# Mutating a nanobody against a bacterial DUF4258 domain-containing protein

Target, a bacterial DUF4258 domain-containing protein: MSKIGVHPRVARRHPEVTPEDVAAAMRGMISYRQRPTGEWLAVGLDGRGRLIELVYQYDEEDDFFFVFHGMTPPSGKTLRELGLER

Starting nanobody, numbered sequentially along the chain: DVQLVESGGGLVQPGGSLRLSCAASGFTFKANTLGWFRQAPGKEREFIGAIRLMFGNTYYADSEQGRFTISRDNSKNTLYLQMNSLRPEDTAVYYCAKNENGTNLLGLASTYDYWGQGTLVTVSS

The two are predicted to dock like this:
Amino acid sequence: MSKIGVHPRVARRHPEVTPEDVAAAMRGMISYRQRPTGEWLAVGLDGRGRLIELVYQYDEEDDFFFVFHGMTPPSGKTLRELGLER
Amino acid sequence: DVQLVESGGGLVQPGGSLRLSCAASGFTFKANTLGWFRQAPGKEREFIGAIRLMFGNTYYADSEQGRFTISRDNSKNTLYLQMNSLRPEDTAVYYCAKNENGTNLLGLASTYDYWGQGTLVTVSS
């Protein structure tokens, strides 16, 4: 089973987004895109129905998703980049 | 250099079963979304189903009647389509495809950026 790790700075910068909320949004992912620099940008629904903007990397060797940014609501730029807004 | 290579197609009698494989390379398998489509002669490409590989969530076309099952083997970077109770109208070229961004529009062929060459399935007595 793939593991999800959440960087402590996510809750520090965005106290309304807990590691549990991040994990739920990863499982409830709606859209994603890998950026040219290798990290993934995504939006997912958490267990409370909020849209969470996520940035993560996947370590294929350890089967490990590491989330180092999470916030709600997603920025307008993120929604446009992922095709979720005009 | 994303590559998707389908195999396992062939001739099968009505009522038979067949398992198709899609060998994937050139991208991070577990972080992506793959789908199965088919195209009968003279018809538009038809969505069968997709899987979000991160946690194995599967999605099937509304018209799907439970005869087909999508699975994968992460150790082999391989996607499968198990087809049961095959009928002559299932005769088509079957394609696997990689979804560009994992959107909830998984049934739209235009959301897939890489396609395999296809494998022919013929269902005939």

All structures and outcomes described here are predictions from a structural model, plausible but not verified by measurement.

## R52G

Problem: What happens when the starting nanobody's Arg52, in CDR2, becomes glycine?

Solution: R52G is expected to reduce affinity. Arg52 hydrogen-bonds to the backbone of target Ile30, whereas the mutant cannot be placed reliably on the target. Removing the side chain probably removes an anchor, and the starting design stays.

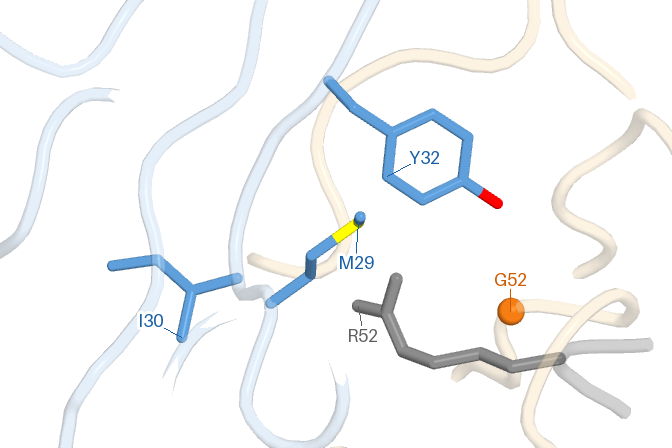
R52G beside target Met29, Ile30 and Tyr32, with the old side chain gray, the new one orange and target residues blue. Throughout, dashed lines are the polar contacts of just the one model drawn; some don't hold up in repeat predictions, and the text doesn't count them.

## K30R

Problem: Does exchanging lysine for arginine at CDR1 position 30 matter?

Solution: K30R is expected to enhance affinity and becomes the best design so far. Both residues hydrogen-bond to target Ser2, lie against its Tyr58 and form a salt bridge with its Asp63. The unchanged contacts do not explain the gain, though arginine's broad, flat charged group may suit the carboxylate and ring better.

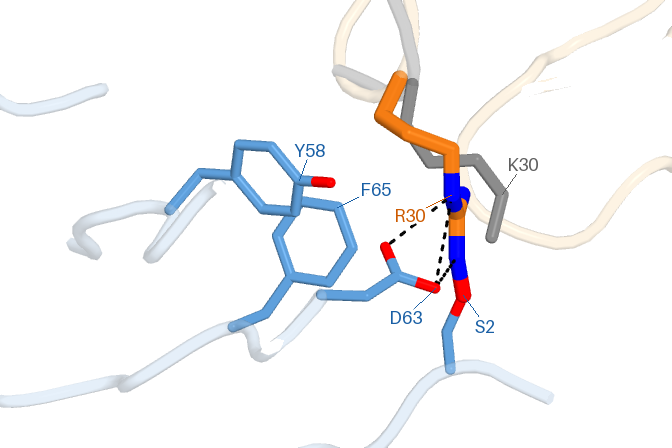
K30R with target Ser2, Tyr58, Asp63 and Phe65.

## N101M

Problem: How does methionine fare in place of CDR3's Asn101?

Solution: Affinity is expected to fall, so Asn101 stays. Methionine keeps the main-chain hydrogen bond with target Tyr32 and reaches target Arg33 and Leu82, while binder Arg52 settles against target Ile30. However, Asn101's backbone bond to target Ser31 disappears, and the added packing may not repay that loss.

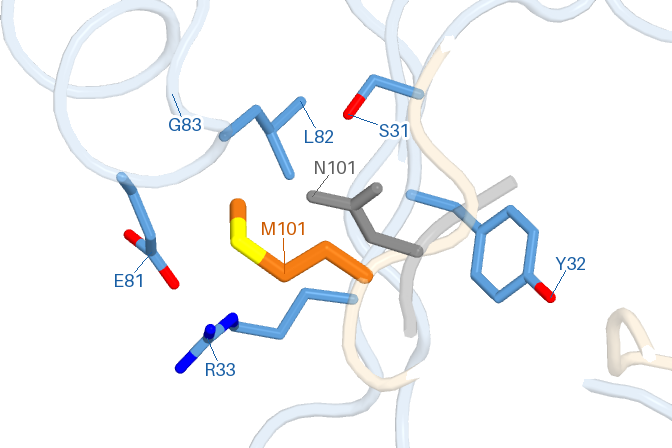
N101M among target Ser31, Tyr32, Arg33 and Leu82.

## T28I

Problem: What follows from turning CDR1's Thr28 into isoleucine?

Solution: This mutation is expected to reduce affinity greatly and is dropped. Thr28 rests against target Tyr58, but the mutant has no dependable binding position. Both side chains branch near the backbone, so the extra bulk or missing hydroxyl may be responsible.

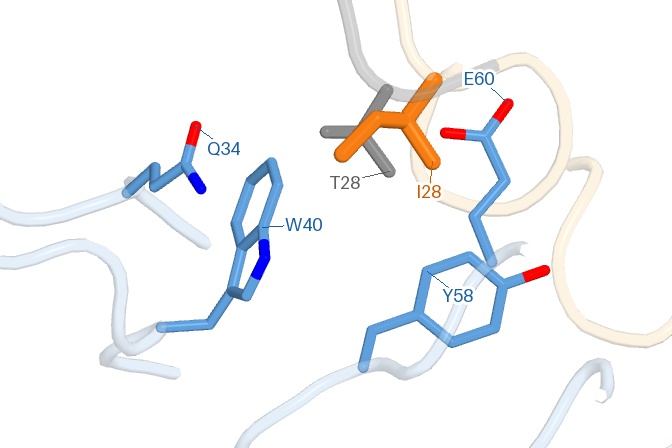
T28I near target Trp40, Tyr58 and Glu60.

## N32H/T33V/N101E

Problem: What do histidine and valine at CDR1 positions 32 and 33 do alongside glutamate at CDR3 position 101?

Solution: Together they are expected to enhance affinity, and all three join Arg30 in the best design so far. Where Asn32 only grazes target Tyr32 and Trp40, His32 lies against both rings and hydrogen-bonds to the tyrosine. Val33 keeps a backbone bond to that tyrosine but lacks threonine's side-chain bond.

Glu101 trades backbone bonds with target Ser31 and Tyr32 for packing along target Tyr32 and Arg33 and a hydrogen bond to the backbone of target Gln34. Elsewhere, binder Thr28 meets target Glu60, and binder Arg52 adds a bond to target Met29's backbone and contact with target Ile30. This mutant alone cannot apportion the credit.

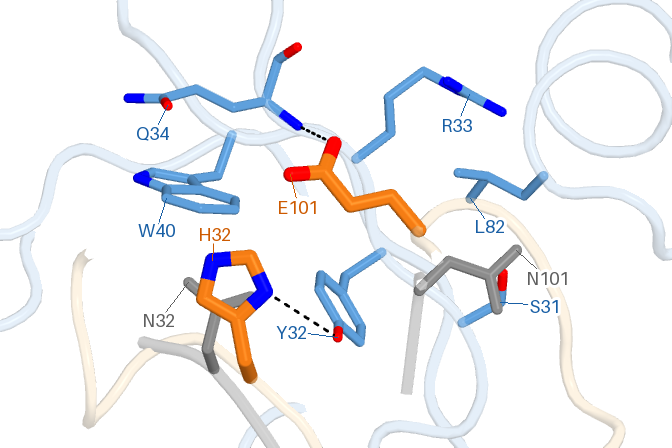
N101E and N32H with target Tyr32, Arg33, Gln34 and Trp40.

## F55D

Problem: How does aspartate compare with phenylalanine at CDR2 position 55?

Solution: A large reduction in affinity is expected, so Phe55 remains. Its ring nestles against target Ile4 and the target's helical Met26 and Arg27; with aspartate, no convincing complex emerges. Despite the nearby arginine, this patch seems to need a broad nonpolar surface, which a short, charged side chain cannot supply.

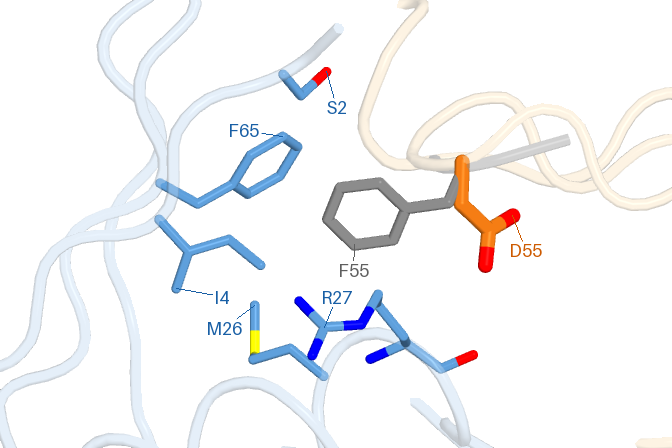
F55D beside target Ile4, Met26 and Arg27.

## Y59W

Problem: What does enlarging CDR2's Tyr59 to tryptophan do?

Solution: Y59W is expected to leave affinity about the same and is not carried forward. Neither ring touches the target consistently, which probably explains the tolerance.

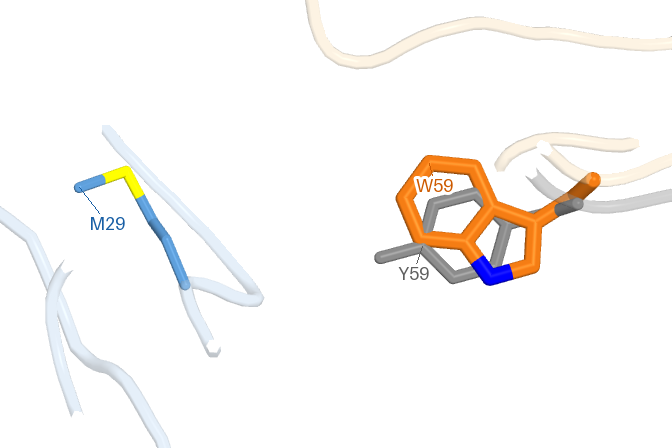
Y59W with target Met29.

## T103L

Problem: What if leucine replaces Thr103 in CDR3?

Solution: The change is expected to reduce affinity sharply, and threonine is kept. Thr103 hydrogen-bonds through its backbone to target Ser31, while the mutant's placement is uncertain. Leucine has the same backbone, so its longer, nonpolar side chain may keep the loop from seating against the target strand.

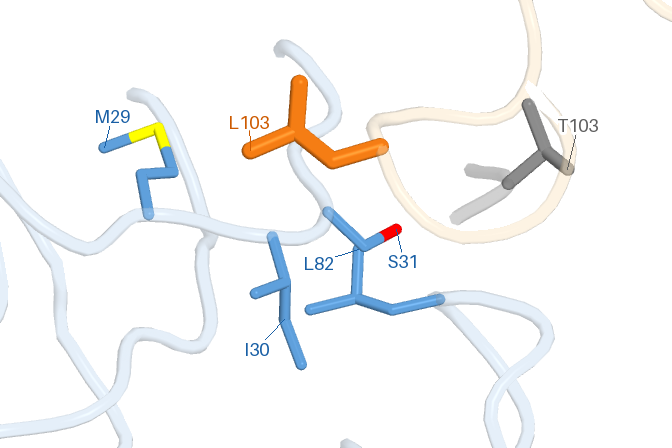
T103L laid onto the earlier design's pose, near target Ile30, Ser31 and Leu82.

## R52W

Problem: How does tryptophan serve in place of CDR2's Arg52?

Solution: R52W is expected to reduce affinity greatly and is discarded. Arg52 now lies along target Met29 and Ile30 and hydrogen-bonds to both backbones; the mutant finds no reliable fit. Since glycine also fares worse, the site probably favors arginine's flexible reach and hydrogen-bond donors over either an empty space or a rigid ring.

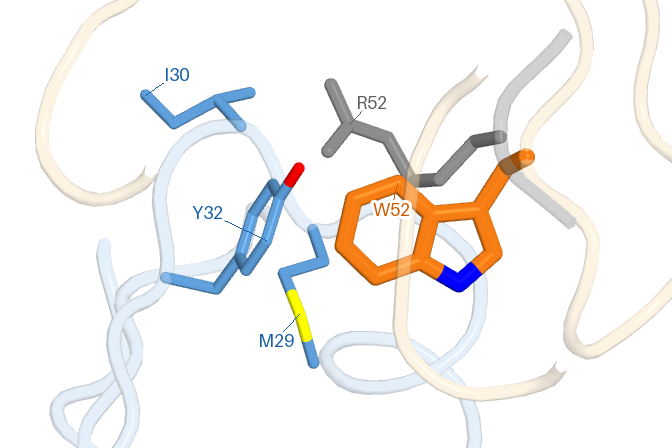
R52W next to target Met29, Ile30 and Tyr32.

## A31F

Problem: What comes of putting phenylalanine at CDR1's Ala31?

Solution: Expected affinity drops steeply, so alanine stays. Its methyl group sits against target Trp40, and with phenylalanine no trustworthy arrangement is found. Aromatic rings can stack, but there is probably too little room for one here.

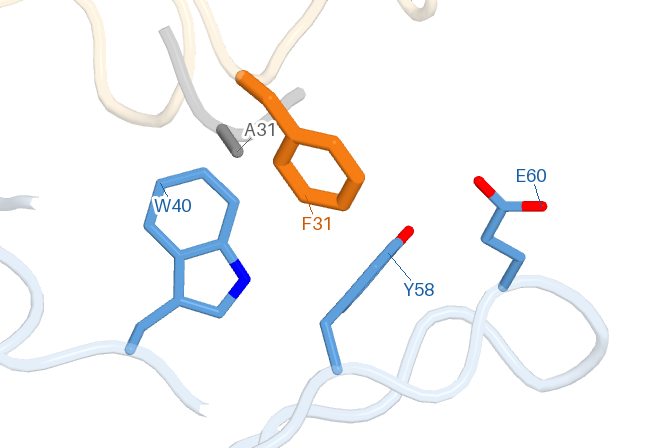
A31F with target Trp40, Tyr58 and Glu60.

## T28N

Problem: How does another polar residue, asparagine, compare with CDR1's Thr28?

Solution: It is expected to reduce affinity substantially and is not adopted. Threonine touches target Tyr58 and Glu60, whereas the mutant has no well-defined bound position. With isoleucine also disfavored, neither polarity nor branching alone appears sufficient.

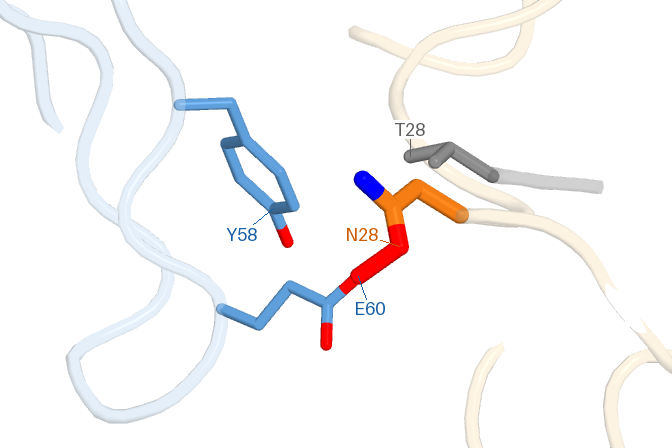
T28N beside target Tyr58 and Glu60.

## V33I/R52S/N104H

Problem: What results from one mutation per CDR, giving Ile33, Ser52 and His104?

Solution: The combination is expected to reduce affinity, and none of it is kept. Ile33 adds packing to its backbone bond with target Tyr32. His104 preserves Asn104's contact with target Leu84 and adds a bond to target Gly83's backbone, while binder Glu101 reaches target Trp40.

Against this, Ser52 loses arginine's hold on target Met29 and Ile30, and binder His32 loses its hydrogen bond to target Tyr32. The other position 52 mutants make R52S the likeliest cause, though it is not isolated.

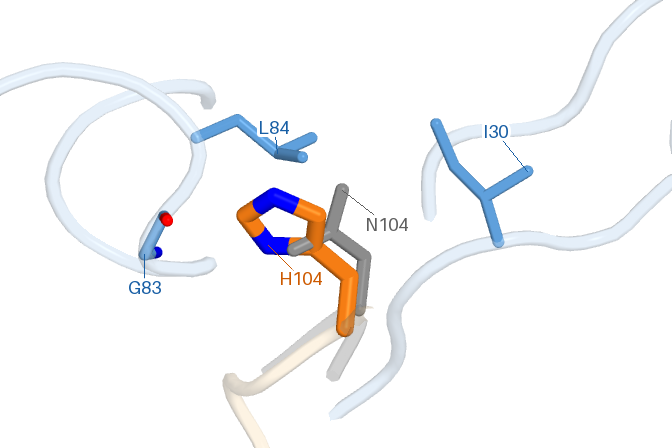
N104H with target Ile30, Gly83 and Leu84.

## G102D

Problem: What happens when CDR3's Gly102 becomes aspartate?

Solution: G102D is expected to reduce affinity severely, so glycine remains. Gly102 pairs backbone to backbone with target Tyr32, and the mutant cannot be positioned with confidence. Such a close approach to a strand may leave no space for a side chain, especially a charged one.

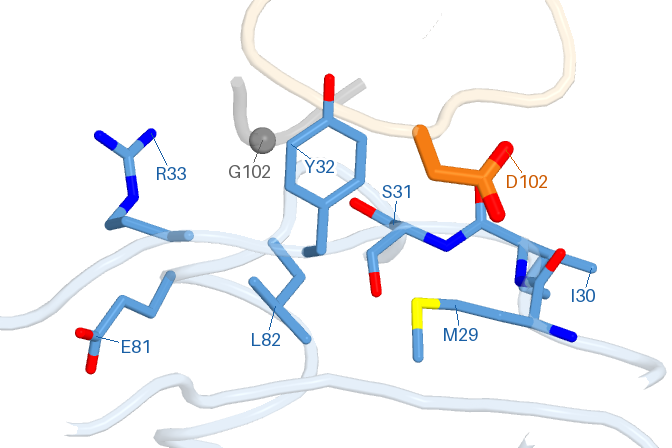
G102D laid onto the earlier design's pose, near target Ser31, Tyr32, Arg33 and Glu81.

## H32N/N99L/T103S

Problem: How does restoring Asn32 in CDR1 combine with Leu99 and Ser103 in CDR3?

Solution: Affinity is expected to hold roughly steady, and the best design so far stands. Asn32 keeps histidine's bond and packing with target Tyr32 but loses target Trp40. Leu99, like Asn99, only brushes target Tyr32. Ser103 gives up the backbone bond to target Ser31, merely skimming it and neighboring Ile30.

Meanwhile, binder Thr28 exchanges target Glu60 for Trp40, and binder Val33 leans on target Tyr32. Gains and losses may cancel.

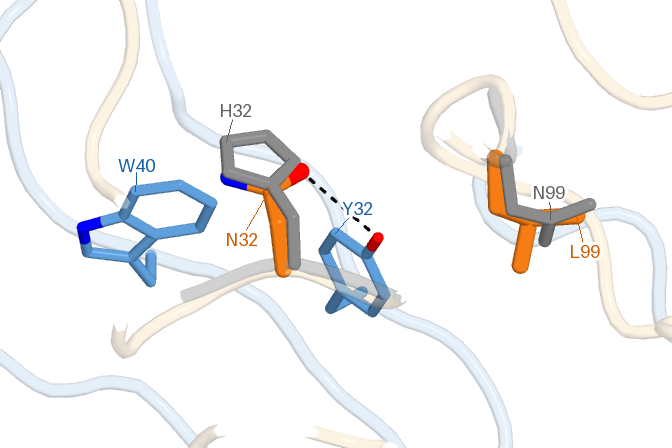
H32N and N99L with target Tyr32 and Trp40.

## H32N

Problem: What does the CDR1 mutation H32N do alone?

Solution: It is expected to reduce affinity, so His32 stays. Asparagine again holds target Tyr32 but loses target Trp40, suggesting that histidine's ring helps by spanning both. Binder Thr28 and Val33 shift contacts as in the previous mutant, and binder Arg52 loses its packing against target Ile30. The comparison implies that N99L and T103S together offset the cost of H32N, though their own contacts do not show how.

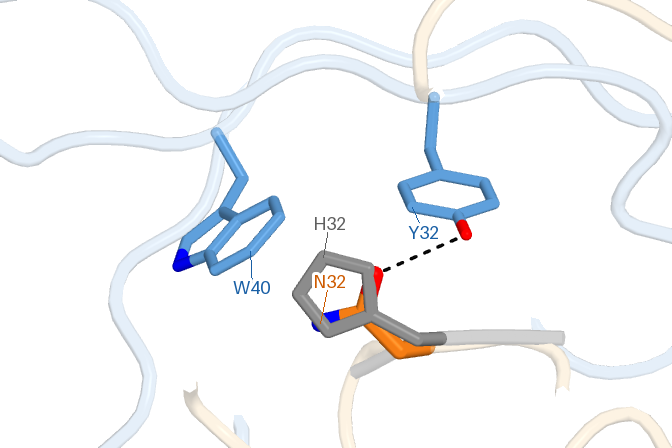
H32N beside target Tyr32 and Trp40.

## V33T

Problem: What if CDR1's Val33 returns to threonine?

Solution: V33T is expected to enhance affinity and gives the new best design so far. Threonine resembles valine in shape and keeps the backbone bond to target Tyr32, while its hydroxyl adds a side-chain bond to that residue. Binder His32 stops hydrogen-bonding to the tyrosine, and binder Asn104 gains contact with target Ile30. Threonine may be the tyrosine's better partner, and N32H/T33V/N101E probably came out ahead despite its valine.

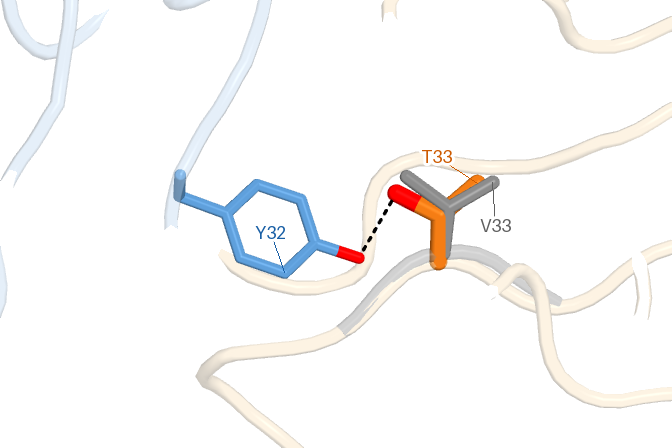
V33T with target Tyr32.

## T28N/H32W/T103Y

Problem: How do Asn28 and Trp32 in CDR1 fare with Tyr103 in CDR3?

Solution: This mutant is expected to reduce affinity greatly and is set aside. Beforehand, Thr28 touches target Tyr58 and Glu60, His32 meets target Tyr32 and Trp40, and Thr103's backbone bonds to target Ser31. Afterward, no credible complex is found. T28N is already unfavorable alone in an earlier background, so any crowding by the larger rings remains conjecture.

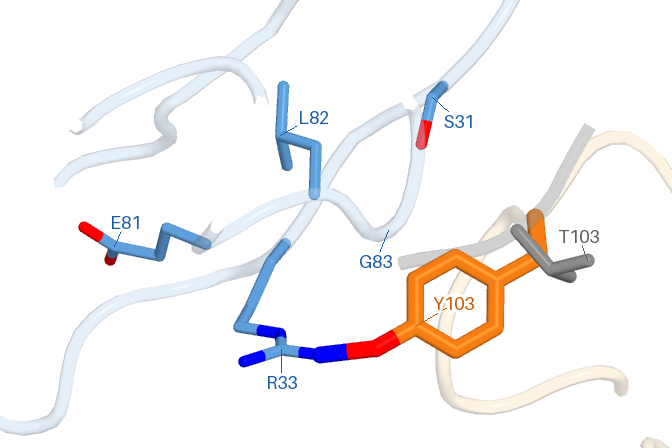
T103Y among target Ser31, Arg33, Glu81 and Leu82.

## T28N with Thr33 in place

Problem: What does T28N do alone, now that CDR1 carries Thr33?

Solution: Again it is expected to reduce affinity greatly, and Thr28 is retained. This time asparagine keeps threonine's contacts with target Tyr58 and Glu60 and even hydrogen-bonds to the glutamate. The contacts do not explain the loss, a reminder that an extra hydrogen bond need not improve a design.

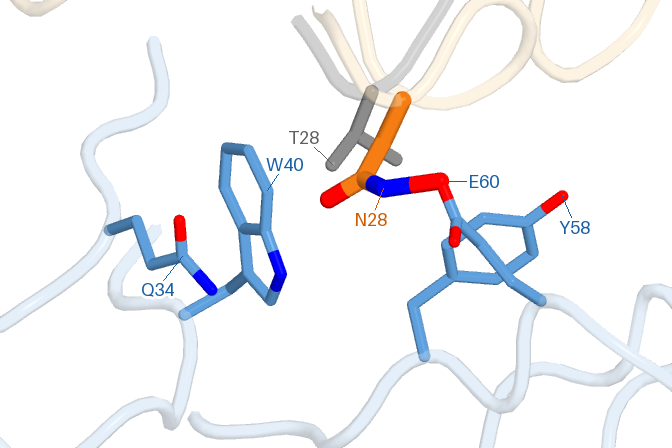
T28N near target Gln34, Trp40, Tyr58 and Glu60.

## The final design: K30R/N32H/N101E

The best design overall carries K30R/N32H/N101E. These mutations are together expected to enhance affinity greatly over the start, and the interface is predicted with confidence.

Final sequence: DVQLVESGGGLVQPGGSLRLSCAASGFTFRAHTLGWFRQAPGKEREFIGAIRLMFGNTYYADSEQGRFTISRDNSKNTLYLQMNSLRPEDTAVYYCAKNEEGTNLLGLASTYDYWGQGTLVTVSS

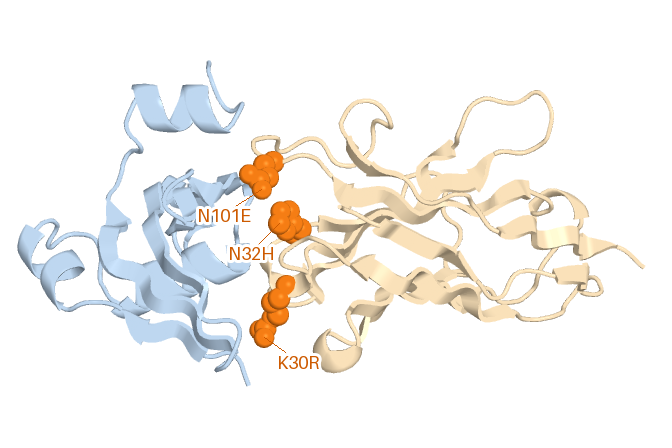
The final complex, with the target pale blue, the binder pale orange and the side chains changed by K30R/N32H/N101E as orange spheres.

## What this target wants from a binder

The predictions favor a binder that closely follows the target strand from Ile30 to Gln34, centered on target Tyr32. In CDR1, that means a histidine ring at 32 spanning target Tyr32 and Trp40, a threonine hydroxyl at 33 and a small alanine at 31. Beside target Tyr58, they favor compact Thr28 and Arg30, whose charge pairs with target Asp63.

In CDR3, Gly102 and Thr103 supply backbone hydrogen bonds to the strand, and Asn104 touches target Ile30 and Leu84. Glu101 reaches the backbone of target Gln34, although its own contribution is never isolated.

In CDR2, the predictions favor long, hydrogen-bonding Arg52 and nonpolar Phe55. Neighboring Met54, never mutated here, sits among target Met26, Met29, Tyr56 and Phe65.

They disfavor added bulk at binder positions 31 and 103, aspartate at 55 or 102, methionine at 101, and every tested replacement of Thr28 or Arg52. A close fit that preserves backbone hydrogen bonds appears to matter more than simply adding contacts.